Antibody variants against the ribonuclease VapC

The target is ribonuclease VapC from Pseudomonadota: MVKPLFDTNVLVDYLNAVPEARTELQRYTEKAISIITWMEVMVGVNQDLEAATRSFLSGFDLIGVDERIAERAVSLRRNHRIKLPDAIIRATAQVHAMLLVTRNIRDFPAGDPGIRAPYKL

The starting antibody Fv, with its heavy chain (HC) and light chain (LC) each numbered sequentially, is: VH: QVQLVQSGAEVKKPGASVKVSCKASGYTFTDHFMNWVRQATGQGLEWMGWIDPKSGYTGYAQKFQGRVTMTRNTSISTAYMELSSLRSEDTAVYYCARMEMIDFVKYFDYWGQGTTVTVSS VL: QSVLTQPPSVSAAPGQKVTISCSGSSSDAGRAGTSWYQQLPGTAPKLLIYDNSERASGIPDRFSGSKSGTSATLGITGLQTGDEADYYCGTTGNYPEIITVFGGGTKLTVL

This is the structural model for those sequences.
Amino acid sequence: MVKPLFDTNVLVDYLNAVPEARTELQRYTEKAISIITWMEVMVGVNQDLEAATRSFLSGFDLIGVDERIAERAVSLRRNHRIKLPDAIIRATAQVHAMLLVTRNIRDFPAGDPGIRAPYKL
Amino acid sequence: QVQLVQSGAEVKKPGASVKVSCKASGYTFTDHFMNWVRQATGQGLEWMGWIDPKSGYTGYAQKFQGRVTMTRNTSISTAYMELSSLRSEDTAVYYCARMEMIDFVKYFDYWGQGTTVTVSS
Amino acid sequence: QSVLTQPPSVSAAPGQKVTISCSGSSSDAGRAGTSWYQQLPGTAPKLLIYDNSERASGIPDRFSGSKSGTSATLGITGLQTGDEADYYCGTTGNYPEIITVFGGGTKLTVL
Repeated sequence: MVKPLFDTNVLVDYLNAVPEARTELQRYTEKAISIITWMEVMVGVNQDLEAATRSFLSGFDLIGVDERIAERAVSLRRNHRIKLPDAIIRATAQVHAMLLVTRNIRDFPAGDPGIRAPYKL
Repeated sequence: QVQLVQSGAEVKKPGASVKVSCKASGYTFTDHFMNWVRQATGQGLEWMGWIDPKSGYTGYAQKFQGRVTMTRNTSISTAYMELSSLRSEDTAVYYCARMEMIDFVKYFDYWGQGTTVTVSS
Repeated sequence: QSVLTQPPSVSAAPGQKVTISCSGSSSDAGRAGTSWYQQLPGTAPKLLIYDNSERASGIPDRFSGSKSGTSATLGITGLQTGDEADYYCGTTGNYPEIITVFGGGTKLTVL
């Protein structure tokens, strides 16, 4: 099936022991994140949780920002007025034909078949 | 068998400091964070903060920042909580509680017997 | 003010069932896994439930927990007079900081 690319908010929910996030991550054996998501998680990590968080993140394929993703992110930023980090994450999913899995659909319209919103507040 | 034994009751005047001890046995002291929770008479539980006995790092509830100091002595498996500039509102039972973590889920699995601190003039 | 809201009291007769709710506000505390603690009169709290529904060691199965969205529930069946206690929910977040929040507590009276 289509490989998931997980947005930062789902990973943060997992780190905060939110059961819906744990369930969603367990649906997939192969999964990816953007380097932006990796950075956003690591910036906020508590020092006493750093090793466990790195171990968790190592279970994802990590996708860097190449020129194709950068060009797509610029277009998404301009056309949809979304913040650049979110544009890069969305562009990464589009360029790699992945399913973007996110909790918050405000910046990612739910009508897009490339976006999955498995739970919300 | 895990056991947390706290120091005895204290009577203090406003403006003084109190230091409560919590001696752990039945497990490896440095493997678990120790938390402090207080309870005024007829009131609910109020979380004060944690200490990681391995590193000595702490995290304090915002309400107590600047007045609380949590320390430990690993050679005798003992955690300490010191509260300064005491007021009558600090009259409470003070508990130590061991924190367990499984897959980022945290909870308090063992509690000390409590230490009554009375602040009166 | 507690971020986690519990009813101040509940009551039921011996042998009956009772539920105790724990509702989060709009803060992150309501989304984390919920633990439940029993405090018998004059004693320290004791862990009943962690991660919403997992019973601690030695806790009988008449104590159960569940969670739907930001609302958690402790269920107690077959009420006994010895269950008369204060019950607290709690959550611990990890990101960005390790912070614990307790509910205000629920006094259970067994009539």

All structures and binding outcomes here are computer predictions, not measurements.

Round 1 swaps F to L at HC position 104 and P to K at LC position 96, and predicted affinity falls sharply from the start. HC F104, in CDR-H3, originally nestles against target Y14, L15, L49 and A52, while LC P96, in CDR-L3, only grazes target G44. The variant cannot be placed reliably, and this round does not separate the two swaps.

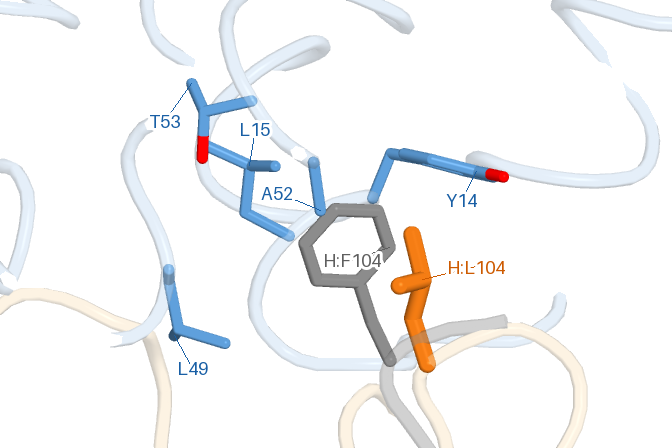
F to L at HC 104, overlaid on the earlier pose near target Y14, L15, L49 and A52, with the old side chain gray, the new one orange and target residues blue. Dashes in these pictures mark polar contacts in a single prediction; some don't hold up in repeat predictions, and the text doesn't count them.

Round 2 swaps Y to R at LC position 95, and predicted binding is far weaker. This CDR-L3 tyrosine lies against target V12, V41, G44 and V45 and hydrogen-bonds to the backbone of target E40. No dependable pose emerges for arginine, whose charge probably suits this largely nonpolar site poorly.

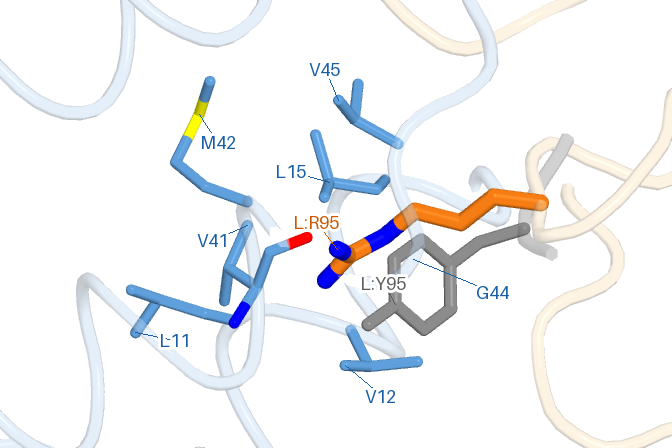
Y to R at LC 95, overlaid on the earlier pose near target V12, V41, G44 and V45.

Round 3 combines F to L at HC position 104 with Y to L at LC position 95, and greatly underperforms in silico. Leucine keeps both sites hydrophobic, yet the binding geometry becomes uncertain. Hydrophobicity alone seems insufficient for at least one of them.

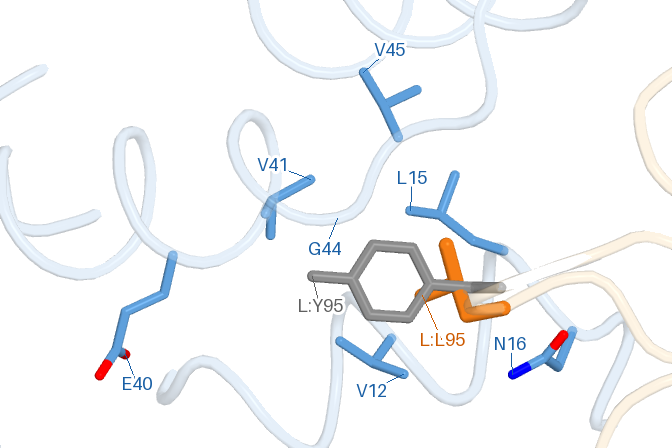
Y to L at LC 95, overlaid on the earlier pose near target V12, E40, V41 and V45.

Round 4 swaps F to W at HC position 104 and R to L at LC position 31, and is far inferior by the score. LC R31, in CDR-L1, forms a salt bridge with target D13 and touches target V18 and L121. Leucine cannot keep that bridge, and tryptophan may crowd the phenylalanine's site, but with two changes and no trustworthy pose the cause stays open.

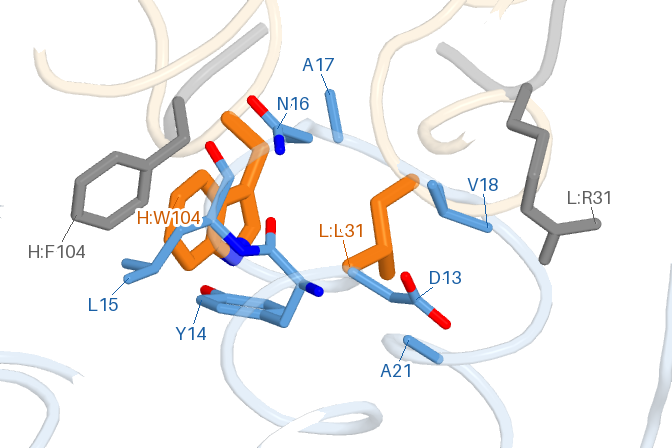
F to W at HC 104 and R to L at LC 31, overlaid on the earlier pose near target D13, Y14, L15 and V18.

Round 5 swaps S to Y at HC position 55 and A to R at LC position 32. Predicted affinity rises, and this variant replaces the start as the running best. In CDR-H2, tyrosine reaches target Q47, where serine had no lasting contact. In CDR-L1, arginine rests against target N16, which alanine only brushed. Either longer side chain could account for the gain.

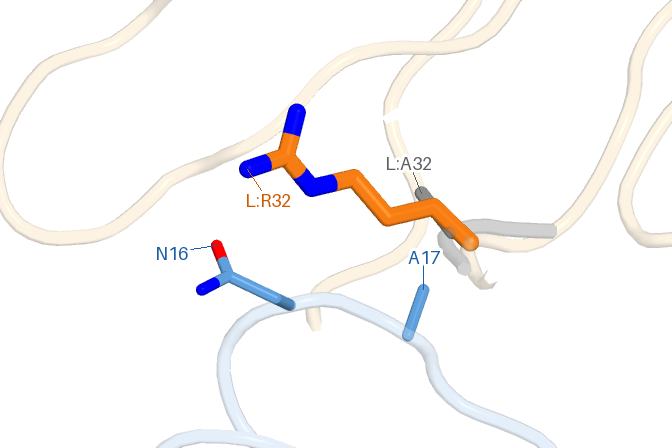
A to R at LC 32, with target N16 and A17.

Round 6 swaps G to A at LC position 33, and the modelled interface improves, so alanine is kept. This CDR-L1 residue makes the same backbone-to-backbone hydrogen bond with target A17 before and after. Contacts do not explain the gain, though alanine may steady the loop by restricting its backbone.

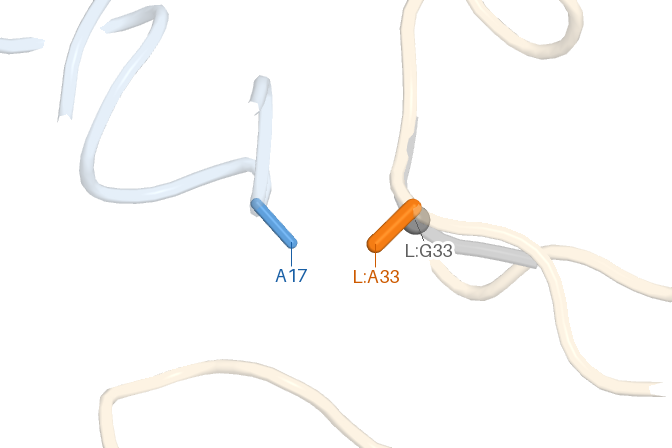
G to A at LC 33, with target A17.

Round 7 swaps D to E at LC position 51, and predicted affinity drops steeply. The CDR-L2 aspartate forms a salt bridge with target R22. Glutamate has the same charge and one more methylene, yet yields no reliable complex, suggesting that reach matters here.

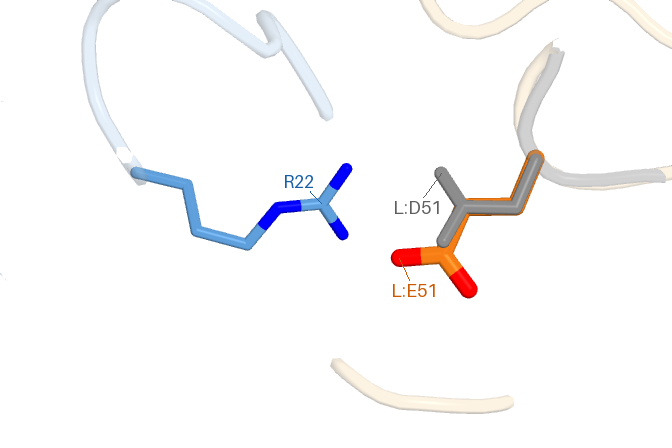
D to E at LC 51, overlaid on the earlier pose beside target R22.

Round 8 swaps Y to L at HC position 57, leaving predicted binding about the same and the running best unchanged. The CDR-H2 tyrosine lies against target Q47 and hydrogen-bonds to it, whereas leucine hardly reaches it. Those interactions may be worth little, or a new contact between HC F104 and target F56 may compensate.

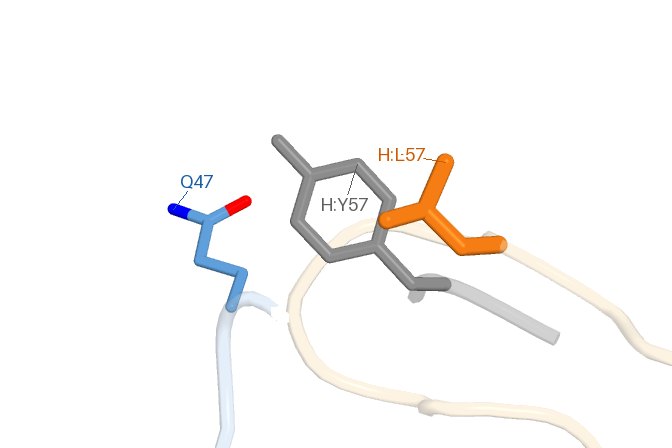
Y to L at HC 57, with target Q47.

Round 9 swaps F to L at HC position 104 alone, and predicted binding is much weaker. The variant has no well-defined pose. Leucine probably cannot match the broad ring surface that phenylalanine offers target Y14, L15, L49 and A52. This swap could suffice to explain rounds 1 and 3, although their other swaps may also do harm.

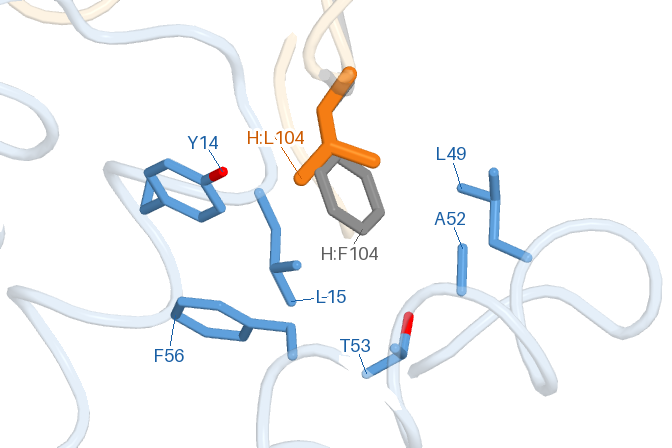
F to L at HC 104, overlaid on the earlier pose near target Y14, L15, A52 and F56.

Round 10 swaps Y to D at LC position 95, and the modelled interface deteriorates severely. No credible pose remains. Aspartate would bring a short, charged group among the target valines that surround the ring. Together with round 2, this suggests that the site disfavors either charge.

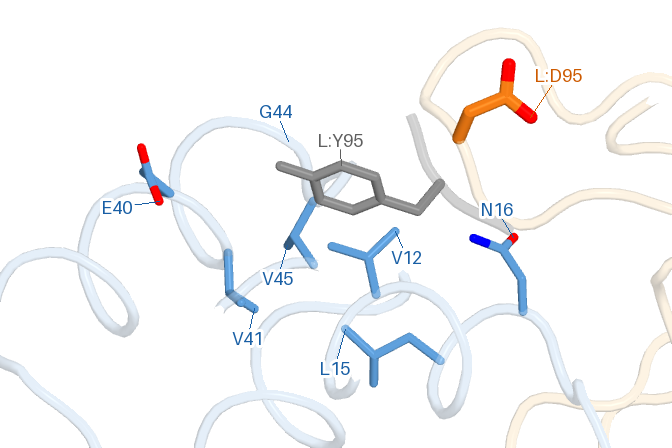
Y to D at LC 95, overlaid on the earlier pose near target V12, E40, V41 and V45.

Round 11 swaps A to R at LC position 33 and underperforms in silico by a wide margin. The backbone bond to target A17 survives, and arginine adds packing against target A17, P19 and R22. Elsewhere, HC D103 gains a hydrogen bond to target Y14, while LC Y95 loses its packing on target V41. That loss and repulsion between the new arginine and target R22 plausibly outweigh the additions.

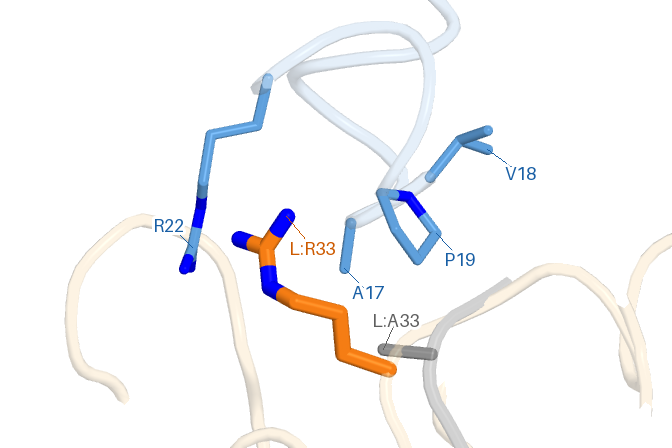
A to R at LC 33, with target A17, V18, P19 and R22.

Round 12 swaps D to N at HC position 52 and Y to S at HC position 55, restoring the serine. The pair is superior by the score and is carried forward. Neither old residue holds a stable target contact by this stage, but both new ones hydrogen-bond to target D48. Removing a negative charge near that aspartate may let CDR-H2 settle around it, even though HC K106 loses its salt bridge there. Neither swap can be credited alone.

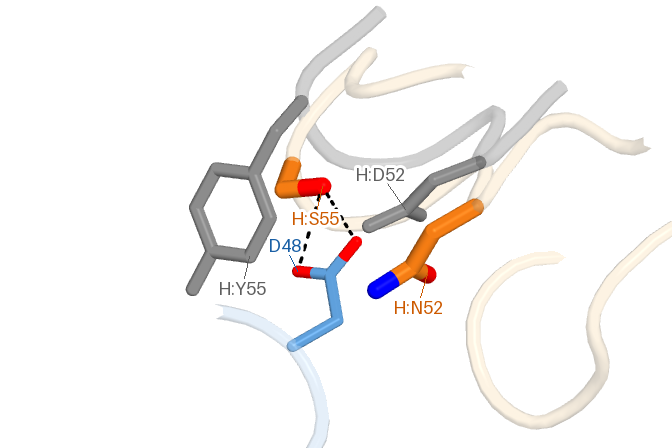
D to N at HC 52 and Y to S at HC 55, with target D48.

Round 13 swaps N to F at LC position 94 and P to I at LC position 96, and predicted affinity falls far below that of the running best. Phenylalanine trades a hydrogen bond to the backbone of target L15 for packing on target L15 and V45. Isoleucine gains a backbone hydrogen bond with target G44, while LC Y95 loses contact with target L15. Added bulk or the loss of proline's rigidity may unsettle the tyrosine between them.

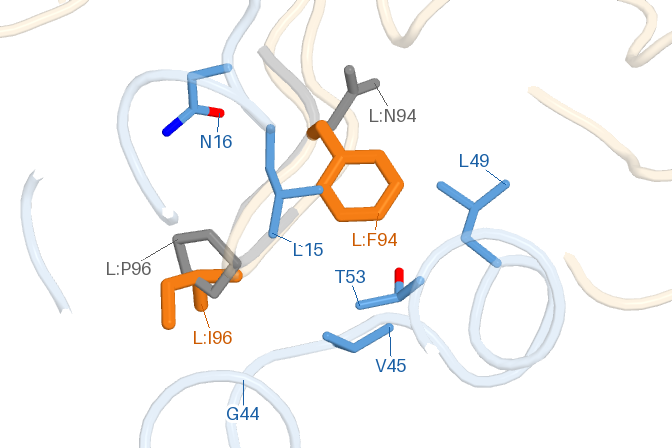
N to F at LC 94 and P to I at LC 96, with target L15, G44, V45 and L49.

Round 14 swaps Y to N at HC position 57 and N to G at LC position 94. Predicted binding is stronger, and both swaps stay. HC N57 hydrogen-bonds to target Q47 and D48, where tyrosine by now offered only packing. LC G94 gives up side-chain contacts with target L15 and L49 but keeps the backbone bond to target N16, and HC F104 gains target T53 and F56. The benefit could come from the new polar bonds, from extra room in CDR-L3, or from both.

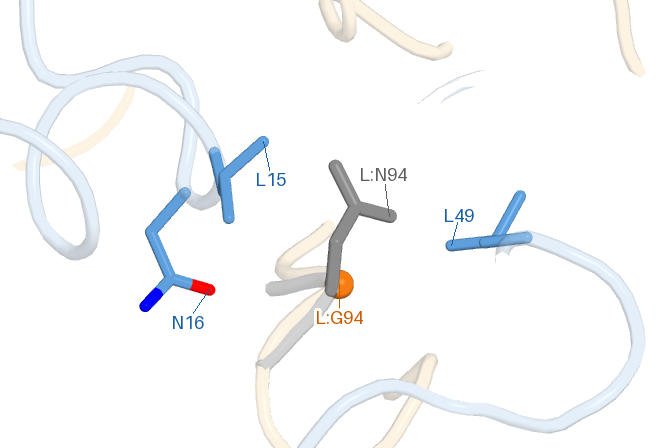
N to G at LC 94, with target L15, N16 and L49.

The overall best carries HC N52 and N57 with LC R32, A33 and G94. It has a confidently modelled interface and far outperforms the start in silico: VH: QVQLVQSGAEVKKPGASVKVSCKASGYTFTDHFMNWVRQATGQGLEWMGWINPKSGNTGYAQKFQGRVTMTRNTSISTAYMELSSLRSEDTAVYYCARMEMIDFVKYFDYWGQGTTVTVSS VL: QSVLTQPPSVSAAPGQKVTISCSGSSSDAGRRATSWYQQLPGTAPKLLIYDNSERASGIPDRFSGSKSGTSATLGITGLQTGDEADYYCGTTGGYPEIITVFGGGTKLTVL

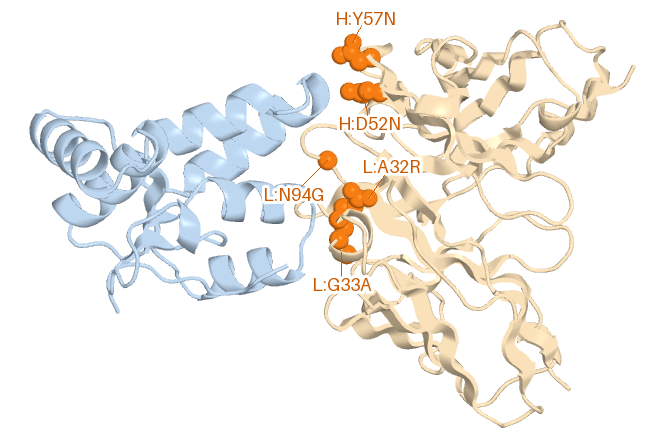
The whole final complex, with the target pale blue, the binder pale orange and side chains that differ from the start as orange spheres.

The predictions favor two aromatic anchors: HC F104 against target Y14, L15, A52, T53 and F56, and LC Y95 among target V12, L15, V41 and V45, where it also bonds to the target backbone. Around them, they favor a short acid at LC 51 for target R22 and, as a group, small neutral hydrogen-bond donors at HC 52, 55 and 57 for target D48. Small residues at LC 33 and 94 suffice for the backbone bonds to target A17 and N16. The predictions argue against leucine at HC 104, charge at LC 95, glutamate at LC 51, arginine at LC 33 and bulky residues on both sides of LC Y95.